# An antibody interface with a heparinase II/III-like domain protein

The target was a heparinase II/III-like C-terminal domain-containing protein from Caulobacteraceae.

Target sequence: MAIRFHLAPNVRATIARDQRSVLIQGPTTPAWWLRNDAAEVAIEHSVHYEDGLPRQTSQVVLRARAPAGAGARIRWKLAQVPPQA

Starting antibody Fv, numbered sequentially along each chain: VH: EVQLVQSGAEVKKPGSSVKVSCKASGYTSTDDTMHWVRQAPGQGLEWIGYIDPFFDEIKYAQKFQGRVTLTSDKSTSTAYMELSSLRSEDTAVYYCARGIGAIDAMDVWGQGTTVTVSS VL: DIQMTQSPSSLSASVGDRVTITCRASEHIAPFLSWYQQKPGKVPKLLIYNADRLEEGVPSRFSGSGSGTDFTLTISSLQPEDVATYYCQHIYDYPLTFGQGTRLEIK

Co-folded model of the target and the binder:
């Protein structure tokens, strides 16, 4: 099982070594944190269509370990940066 | 407005335990992480550990592993830190701090709880 | 564990000076670094998160920068109320260690 977060062009994702946290930054402020309990987190290719034209971008991919049919769960939350007062 | 209110100062003998409470108020989410940090007199900040109720996760700094227990009670919005086998070098101010936006920002801090370990 | 080393350990500067404090991590951690200010007798206060983002309510004279292992907190024009100890902290991996602190005083 995989969950995919497709990013707009010029949005970057950076994975902390703990793989729990992914920082998602665009050209505008603020940024976003993606917290998760996935077994594997990766940055992969993606495509965004703008005015009918494809633009290269990225996606954050969260993968579970469980085999097909074994009941897999991935939890995640998305929080805006900066933190609330 | 979010506030963290900690329990009062404690004077403890070596070998005993202390349990510090940290009650959150002014806030509607109970899924934020709670960090614990201490500061010995005249010294810098030292991270003790954290509890994340959303992911059911607790982490401790290795130095405290086996002596510290972090818990939380969602019904009272209160987090607890218990430190056992106290030594004189455990004399410090103990802070709780909220980690909204994952663990990358401790944006709200409790007022601190002074724990003094002396005979 | 990732060690965080701050420089200098202390400094004195005059009002209006540009002040620079550095923080070096023992491993590549960018951009997972925060800066805190602790005024005498007060609790720590978040200034900068994600290396270069200003926390809400923090004066614009504060800024952060850095990449890889080397990070800098800058105060563009020092004010009397900036007397404090400043700490960096990484949030890249457990444990979330702090630098030893930099004590800033007014001449």
């Amino acid at each position: 099982m995989a969950i995919r977060f497709h990013l707009a062009p010029n949005v970057r994702a950076t994975i902390a070594r703990d793989q729990r946290s992914v920082l998602i930054q665009g050209p505008t402020t603020p940024a976003w944190w993606l917290r998760n309990d996935a077994a594997e987190v990766a940055i992969e290719h993606s495509v965004h269509y703008e005015d009918g034209l494809p633009r290269q971008t990225s996606q954050v991919v969260l993968r579970a370990r469980a085999p097909a049919g074994a009941g897999a769960r991935i939890r995640w939350k998305l929080a805006q940066v900066p933190p609330q007062a | 407005e979010v506030q963290l209110v900690q329990s009062g100062a404690e004077v403890k003998k070596p070998g005993s335990s202390v349990k510090v409470s940290c009650k959150a108020s002014g806030y509607t989410s109970t899924d934020d992480t709670m960090h614990w940090v201490r500061q010995a007199p005249g010294q810098g900040l030292e991270w003790i550990g954290y509890i994340d109720p959303f992911f059911d996760e607790i982490k401790y700094a290795q130095k405290f592993q086996g002596r510290v227990t972090l818990t939380s009670d969602k019904s009272t919005s209160t987090a607890y830190m218990e430190l056992s086998s106290l030594r004189s070098e455990d004399t410090a101010v103990y802070y709780c701090a909220r980690g909204i936006g994952a663990i990358d920002a401790m944006d709200v801090w409790g007022q601190g709880t002074t724990v003094t370990v002396s005979s | 564990d990732i060690q965080m080393t701050q420089s200098p350990s202390s400094l004195s500067a005059s009002v209006g000076d540009r002040v620079t404090i550095t923080c070096r991590a023992s491993e590549h951690i960018a951009p997972f670094l925060s800066w805190y200010q602790q005024k005498p007798g007060k609790v720590p206060k978040l200034l900068i998160y994600n290396a270069d983002r200003l926390e809400e309510g923090v004066p614009s004279r504060f800024s952060g920068s850095g990449s890889g292992t080397d990070f800098t907190l800058t105060i563009s024009s020092l004010q009397p109320e900036d007397v404090a100890t400043y700490y960096c902290q990484h949030i890249y991996d457990y444990p979330l260690t702090f630098g030893q602190g930099t004590r800033l005083e007014i001449k």

All structures and binding outcomes described here were predicted by computation, not measured.

## The heavy-chain loops at target Trp33, Arg35 and Lys77

In the first round, heavy-chain I103L and D104L essentially left predicted binding as it was. Neither original CDR-H3 residue had a steady contact, whereas Leu103 lay against target Trp33 and Leu104 against target Arg35. The added packing brought no net benefit, so the starting design remained the reference, the best design so far and the basis for the next changes.

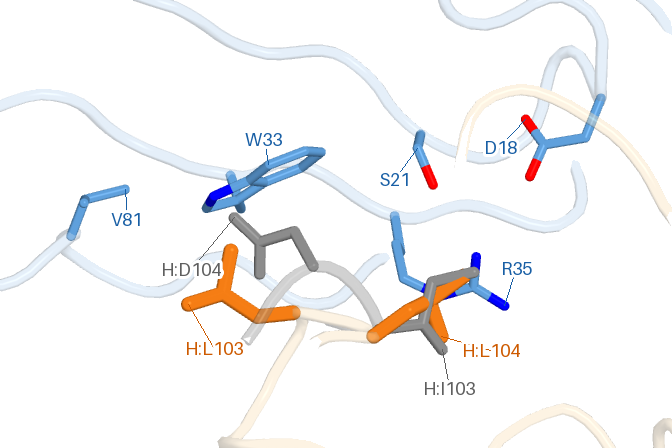
Heavy-chain I103L and D104L near target Trp33 and Arg35, with old side chains gray, new ones orange and target residues blue. Here and below, any dashes link polar atoms that lie close in one sampled model; the description keeps to bonds found in a majority of the models.

Round 2 combined heavy-chain F55W and D104N with light-chain F32L, and the prediction read as a large loss of affinity. Heavy-chain Phe55 had nestled against target residues 35–37 and 75–77, and light-chain Phe32 against target Thr14, Ala16, Leu23 and Trp33. The variant could not be placed reliably. Resizing these rings may have spoiled their fit, but neither change was isolated.

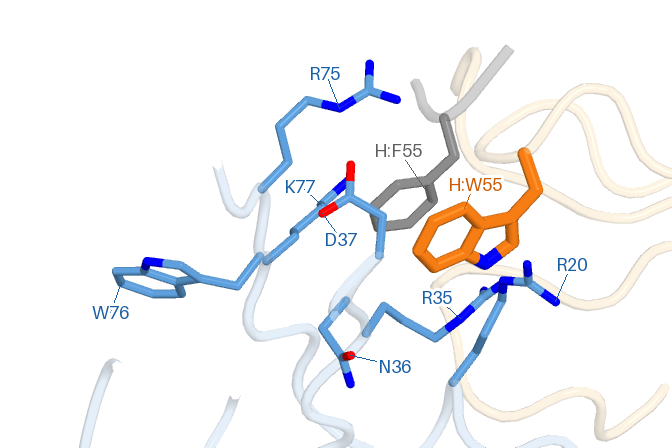
Heavy-chain F55W among target Arg35, Asn36, Asp37, Arg75, Trp76 and Lys77.

After heavy-chain F54R and D107R with light-chain A30S and I91V, the binder was predicted to hold the target far more loosely than the reference did. Heavy-chain Phe54 had rested on target Lys77, and light-chain Ile91 on target Trp33. No dependable complex emerged, though adding arginines plausibly worked against binding to such a basic surface.

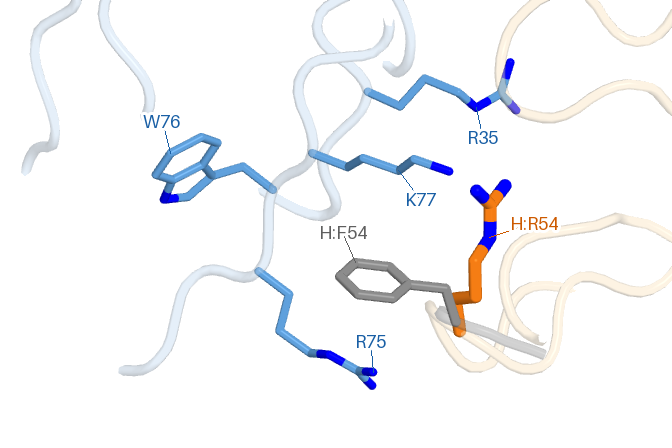
Heavy-chain F54R beside target Arg35, Arg75 and Lys77.

What heavy-chain D52L and F55R with light-chain Y49W did in round 4 was sharply reduce predicted binding. Heavy-chain Asp52 had formed a salt bridge with target Arg35, and light-chain Tyr49 had covered target Val81 and Pro82. The new arrangement was uncertain, but removing that acid while turning heavy-chain Phe55 into a cation probably hurt both charge pairing and packing.

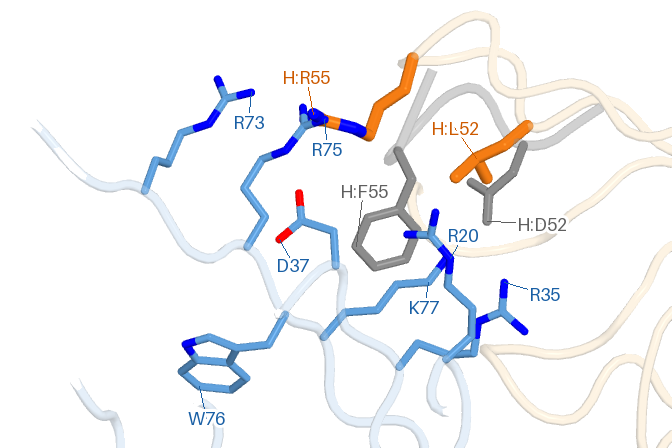
Heavy-chain D52L and F55R, laid onto the reference pose, near target Arg35, Arg75 and Lys77.

## Aromatic side chains on both chains

For light-chain E27Y and Y92F in round 5, the computed verdict was probably no real difference. Position 27 stayed free of steady contacts. In CDR-L3, Phe92 kept the tyrosine's packing against target Ala16 and its backbone-to-backbone hydrogen bond with target Arg17, neither of which requires a hydroxyl. The changes were not kept.

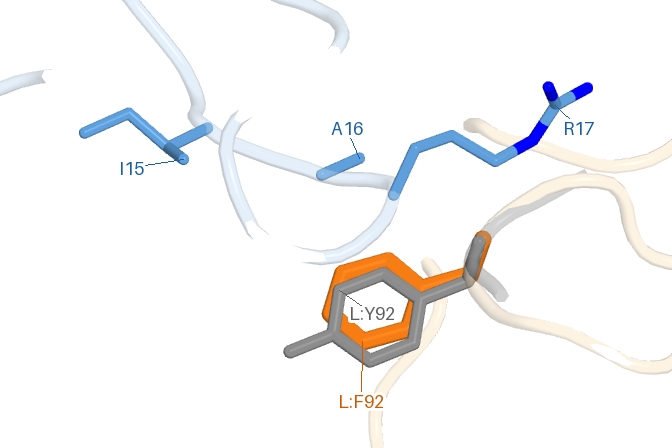
Light-chain Y92F beside target Ile15, Ala16 and Arg17.

With heavy-chain F54L and F55V plus light-chain P31N, the modelled hold was looser than that of the reference. Both CDR-H2 rings gave way to smaller aliphatic groups, and a proline that had leaned on target Leu23 became polar. Reduced packing was a reasonable explanation, although the variant's position was too uncertain to confirm it.

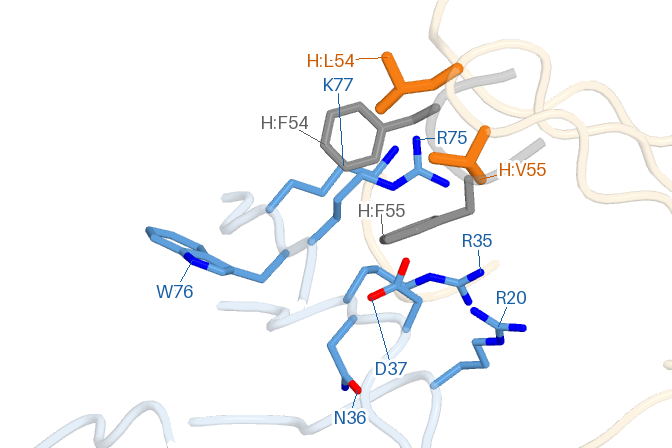
Heavy-chain F54L and F55V, superimposed on the reference pose, near target Arg35, Arg75 and Lys77.

The effect of heavy-chain G101Q with light-chain F32R, Y49F and D93N in round 7 was to reduce predicted binding. Of the replaced residues, light-chain Phe32 had the broadest contacts, and arginine would be expected to suit its largely nonpolar patch poorly. Without a trustworthy structure, that remained an inference. The starting design was still the reference.

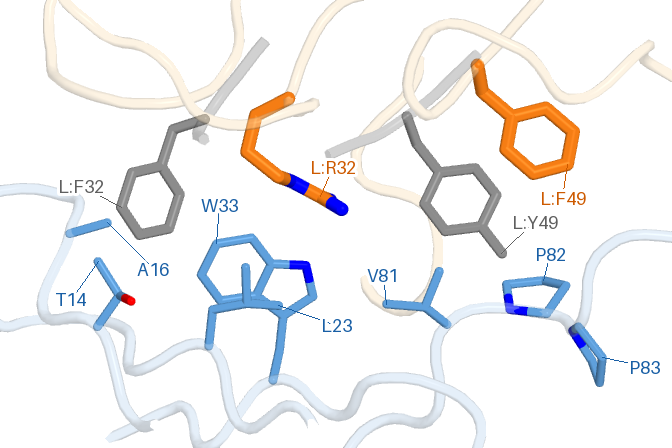
Light-chain F32R and Y49F with target Leu23, Trp33, Val81 and Pro82.

## Polar contacts at target Arg17 and Gln84

Round 8 brought heavy-chain T33D, E57D and D104N, and the prediction pointed to a gain in affinity. At positions previously without steady contacts, Asp33 in CDR-H1 formed a salt bridge with target Arg17, while Asn104 in CDR-H3 hydrogen-bonded to that arginine and lay against target Trp33. Heavy-chain Asp57 only grazed target Arg20.

Elsewhere on the heavy chain, Asp31 gained salt bridges to target Arg35 and Lys77, while Ala102 lost its packing. Better charge pairing probably contributed, though no single change could be credited. All three were carried into the new reference.

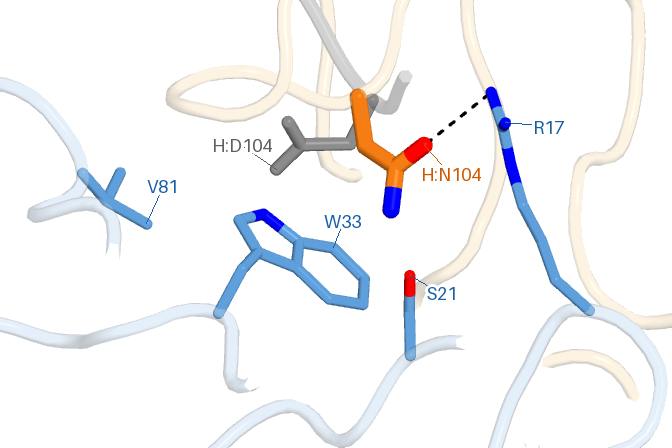
Heavy-chain D104N near target Arg17 and Trp33.

After light-chain R53M and Y94F, the binder was expected to grip more loosely than this reference. Arg53 in CDR-L2 had lain along target Val81 and Gln84 and hydrogen-bonded to the backbone of target Pro82. Methionine, whose side chain cannot donate that bond, merely brushed the proline. Light-chain Phe94 also lost the tyrosine's contacts with target Arg17 and Asp18, so either change could have been responsible.

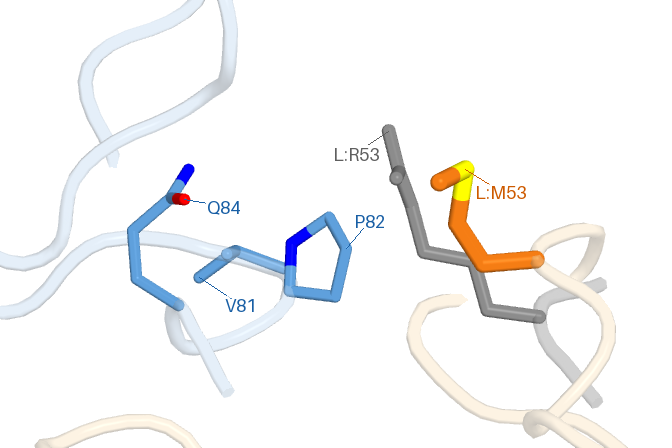
Light-chain R53M beside target Val81, Pro82 and Gln84.

## Packing around target Trp33 and Arg35

What heavy-chain I103L and light-chain F32Y did in round 10 was greatly weaken predicted binding. Heavy-chain Ile103 had touched target Pro82, and light-chain Phe32 had covered the patch around target Leu23 and Trp33. The variant had no reliable placement. Since I103L had been tolerated in round 1, suspicion fell on the added hydroxyl, which may have lacked room or a polar partner.

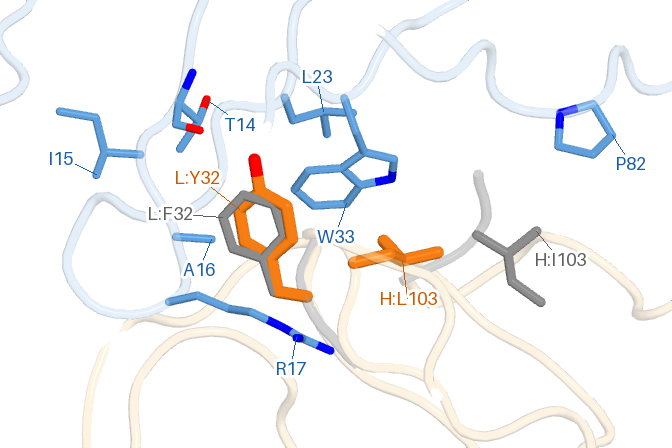
Light-chain F32Y and heavy-chain I103L, laid onto the reference pose, with target Ala16, Leu23, Trp33 and Pro82.

For heavy-chain F54S and A102D with light-chain Y92L, the computed reading was a loss of affinity. Heavy-chain Ser54 kept the backbone hydrogen bond to target Arg75 but lost the packing on target Lys77, and neighbouring Phe55 lost its own against target Trp76 and Lys77. These losses apparently outweighed a new backbone hydrogen bond between heavy-chain Asp102 and target Trp33. Light-chain Leu92 preserved the backbone pairing with target Arg17.

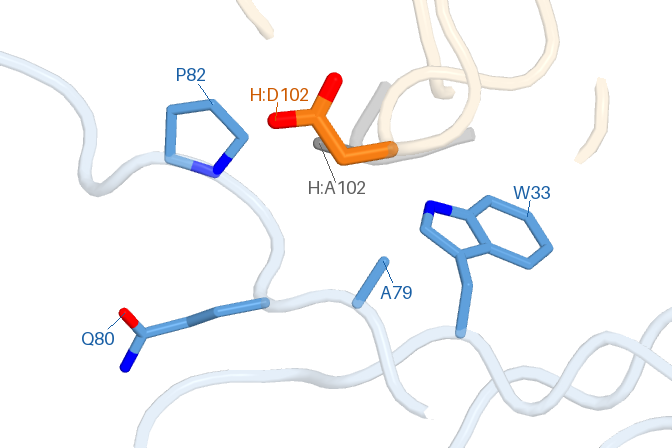
Heavy-chain A102D near target Trp33, Ala79 and Pro82.

With heavy-chain F55Y and light-chain I91Q in round 12, the modelled binder held on less tightly than the reference. Heavy-chain Tyr55 reached target Arg20 but gave up target Arg35, Trp76 and Lys77. Light-chain Gln91 lost the isoleucine's contact with target Trp33, and the salt bridge from heavy-chain Asp33 to target Arg17 disappeared. Added polarity may have unsettled either packing site. The round 8 design stayed the reference.

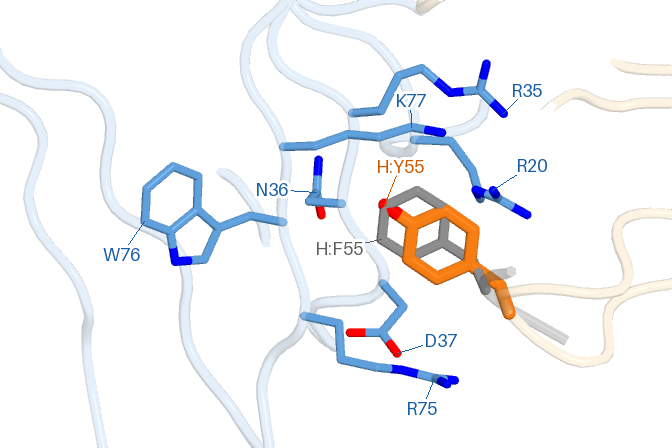
Heavy-chain F55Y among target Arg20, Arg35, Arg75, Trp76 and Lys77.

The effect of heavy-chain F54Y and G101I with light-chain A30H and Y94P in round 13 was to boost predicted binding. Where glycine had only skimmed the surface, Ile101 in CDR-H3 packed against target Trp33 and Arg35 and made a backbone hydrogen bond to the tryptophan. Heavy-chain Tyr54 preserved the phenylalanine's contacts.

On the light chain, His30 settled against target Thr14 and Pro94 still met target Arg17, although Ile91 lost its packing on target Trp33. Filling space beside small residues plausibly helped, but the contributions were not separated. All four changes entered the reference.

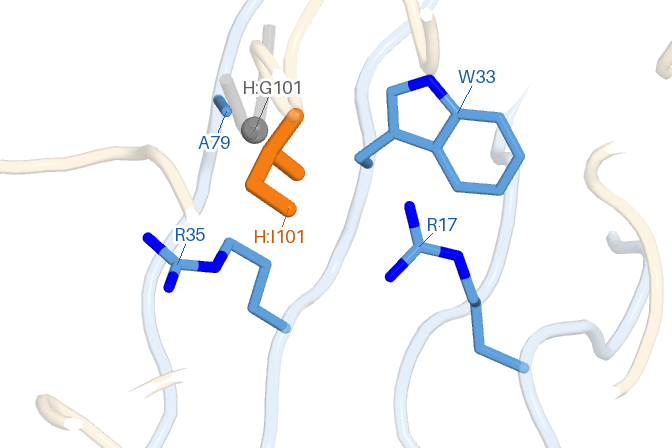
Heavy-chain G101I beside target Trp33 and Arg35.

Round 14 introduced heavy-chain Y54F, D57E and I101N, and the prediction indicated lower affinity. Positions 54 and 57 kept their contacts. Heavy-chain Asn101 hydrogen-bonded to target Arg35 but no longer engaged target Trp33, and heavy-chain Asp31 lost its salt bridge to that arginine. This suggested that nonpolar bulk served position 101 better than an amide.

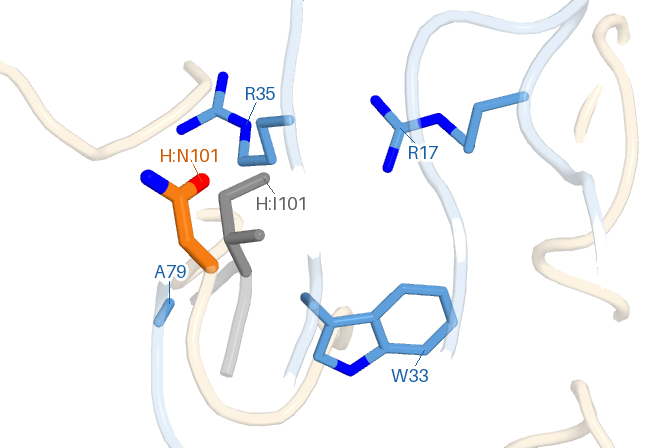
Heavy-chain I101N near target Arg17, Trp33 and Arg35.

After heavy-chain I58T and A102S, the expected hold was weaker than that of the reference. Position 58 had no steady contact in either form, and position 102 remained in only glancing contact, so local interactions did not explain the result. Heavy-chain Thr30 and Asp31 did lose contacts with target Arg35, hinting at an indirect effect.

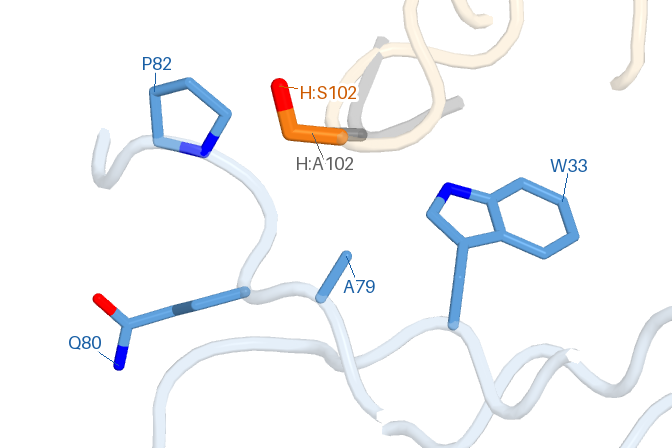
Heavy-chain A102S near target Trp33, Ala79, Gln80 and Pro82.

In round 16, heavy-chain I103L and N104L basically left computed binding unchanged. Leu103 met target Pro82 as isoleucine had, while Leu104 stayed against target Trp33 but gave up the hydrogen bond to target Arg17. That bond therefore seemed dispensable in this setting. The round 13 design remained the reference.

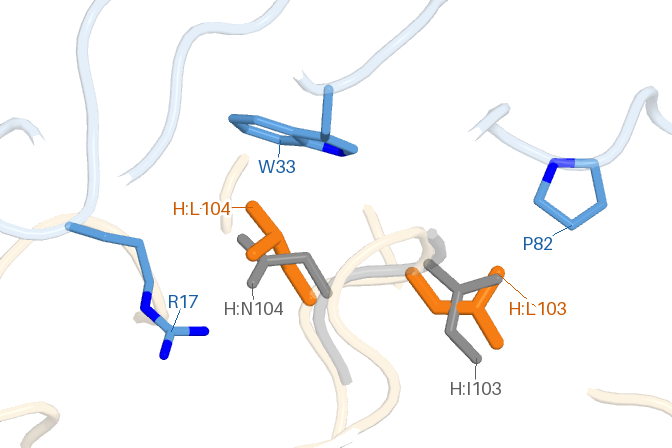
Heavy-chain I103L and N104L with target Arg17, Trp33 and Pro82.

## The light-chain rim near target Pro82

The reading for light-chain Y49L and N50D was probably no real difference in predicted affinity. By this stage, framework Tyr49 and CDR-L2 Asn50 only brushed target Pro82 and Val81, respectively, and their replacements made no steady contact. Those marginal touches apparently mattered little, and the reference stood.

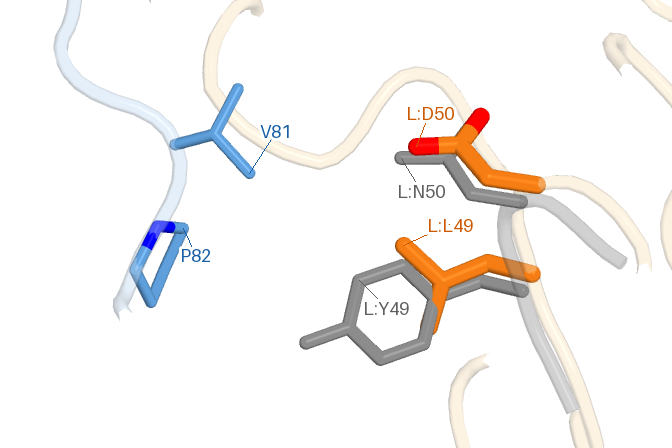
Light-chain Y49L and N50D near target Val81 and Pro82.

After light-chain Y49R and D52G in round 18, the binder was predicted to hold the target more tightly than the reference did. The old residues had grazed target Pro82 and Gln84, and neither new one made steady contact. Light-chain Arg53 even lost its hydrogen bond to the target backbone. The contacts did not account for the gain, but both changes were kept.

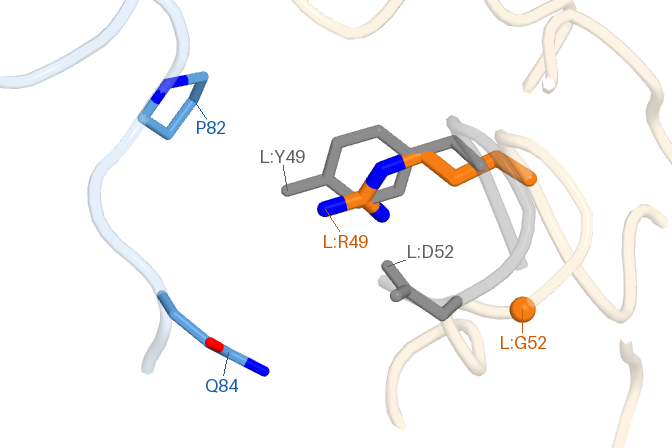
Light-chain Y49R and D52G near target Pro82 and Gln84.

## The whole interface

The round 18 design was the best overall, with a confidently modelled interface and far better predicted binding than the start. It carried heavy-chain T33D, F54Y, E57D, G101I and D104N, and light-chain A30H, Y49R, D52G and Y94P.

Final sequence: VH: EVQLVQSGAEVKKPGSSVKVSCKASGYTSTDDDMHWVRQAPGQGLEWIGYIDPYFDDIKYAQKFQGRVTLTSDKSTSTAYMELSSLRSEDTAVYYCARGIIAINAMDVWGQGTTVTVSS VL: DIQMTQSPSSLSASVGDRVTITCRASEHIHPFLSWYQQKPGKVPKLLIRNAGRLEEGVPSRFSGSGSGTDFTLTISSLQPEDVATYYCQHIYDPPLTFGQGTRLEIK

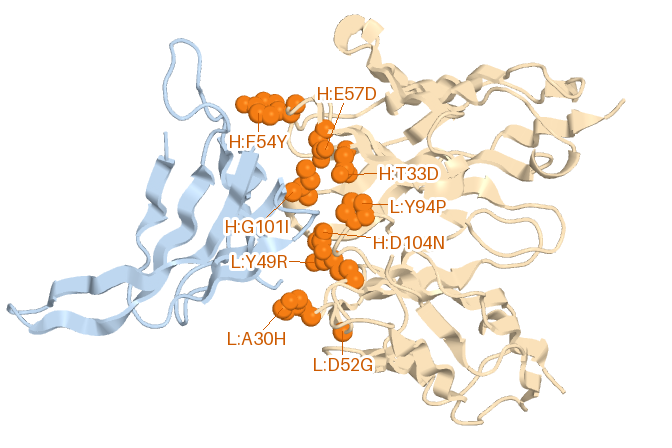
The final complex, with the target pale blue, the binder pale orange and side chains that differ from the start shown as orange spheres.

The predictions favored a binder that met this target's basic residues with acids and its exposed nonpolar surface with rings. On the heavy chain, that meant aspartates at 31, 33 and 52 facing target Arg17, Arg35 and Lys77, an aromatic residue at 54, and phenylalanine at 55. Around target Trp33 and Arg35, they favored nonpolar bulk at heavy-chain 101 and accepted asparagine or leucine at 104.

On the light chain, they favored phenylalanine at 32 over target Leu23 and Trp33 and, less certainly, arginine at 53. Position 92 paired with target Arg17 through its backbone and tolerated either tyrosine or phenylalanine.

The changes to avoid were arginine or small side chains at heavy-chain 54 and 55, and any of the tested replacements of heavy-chain Phe55 or light-chain Phe32. Every variant that altered either ring was predicted to bind more weakly, even with tyrosine, although each carried other changes as well.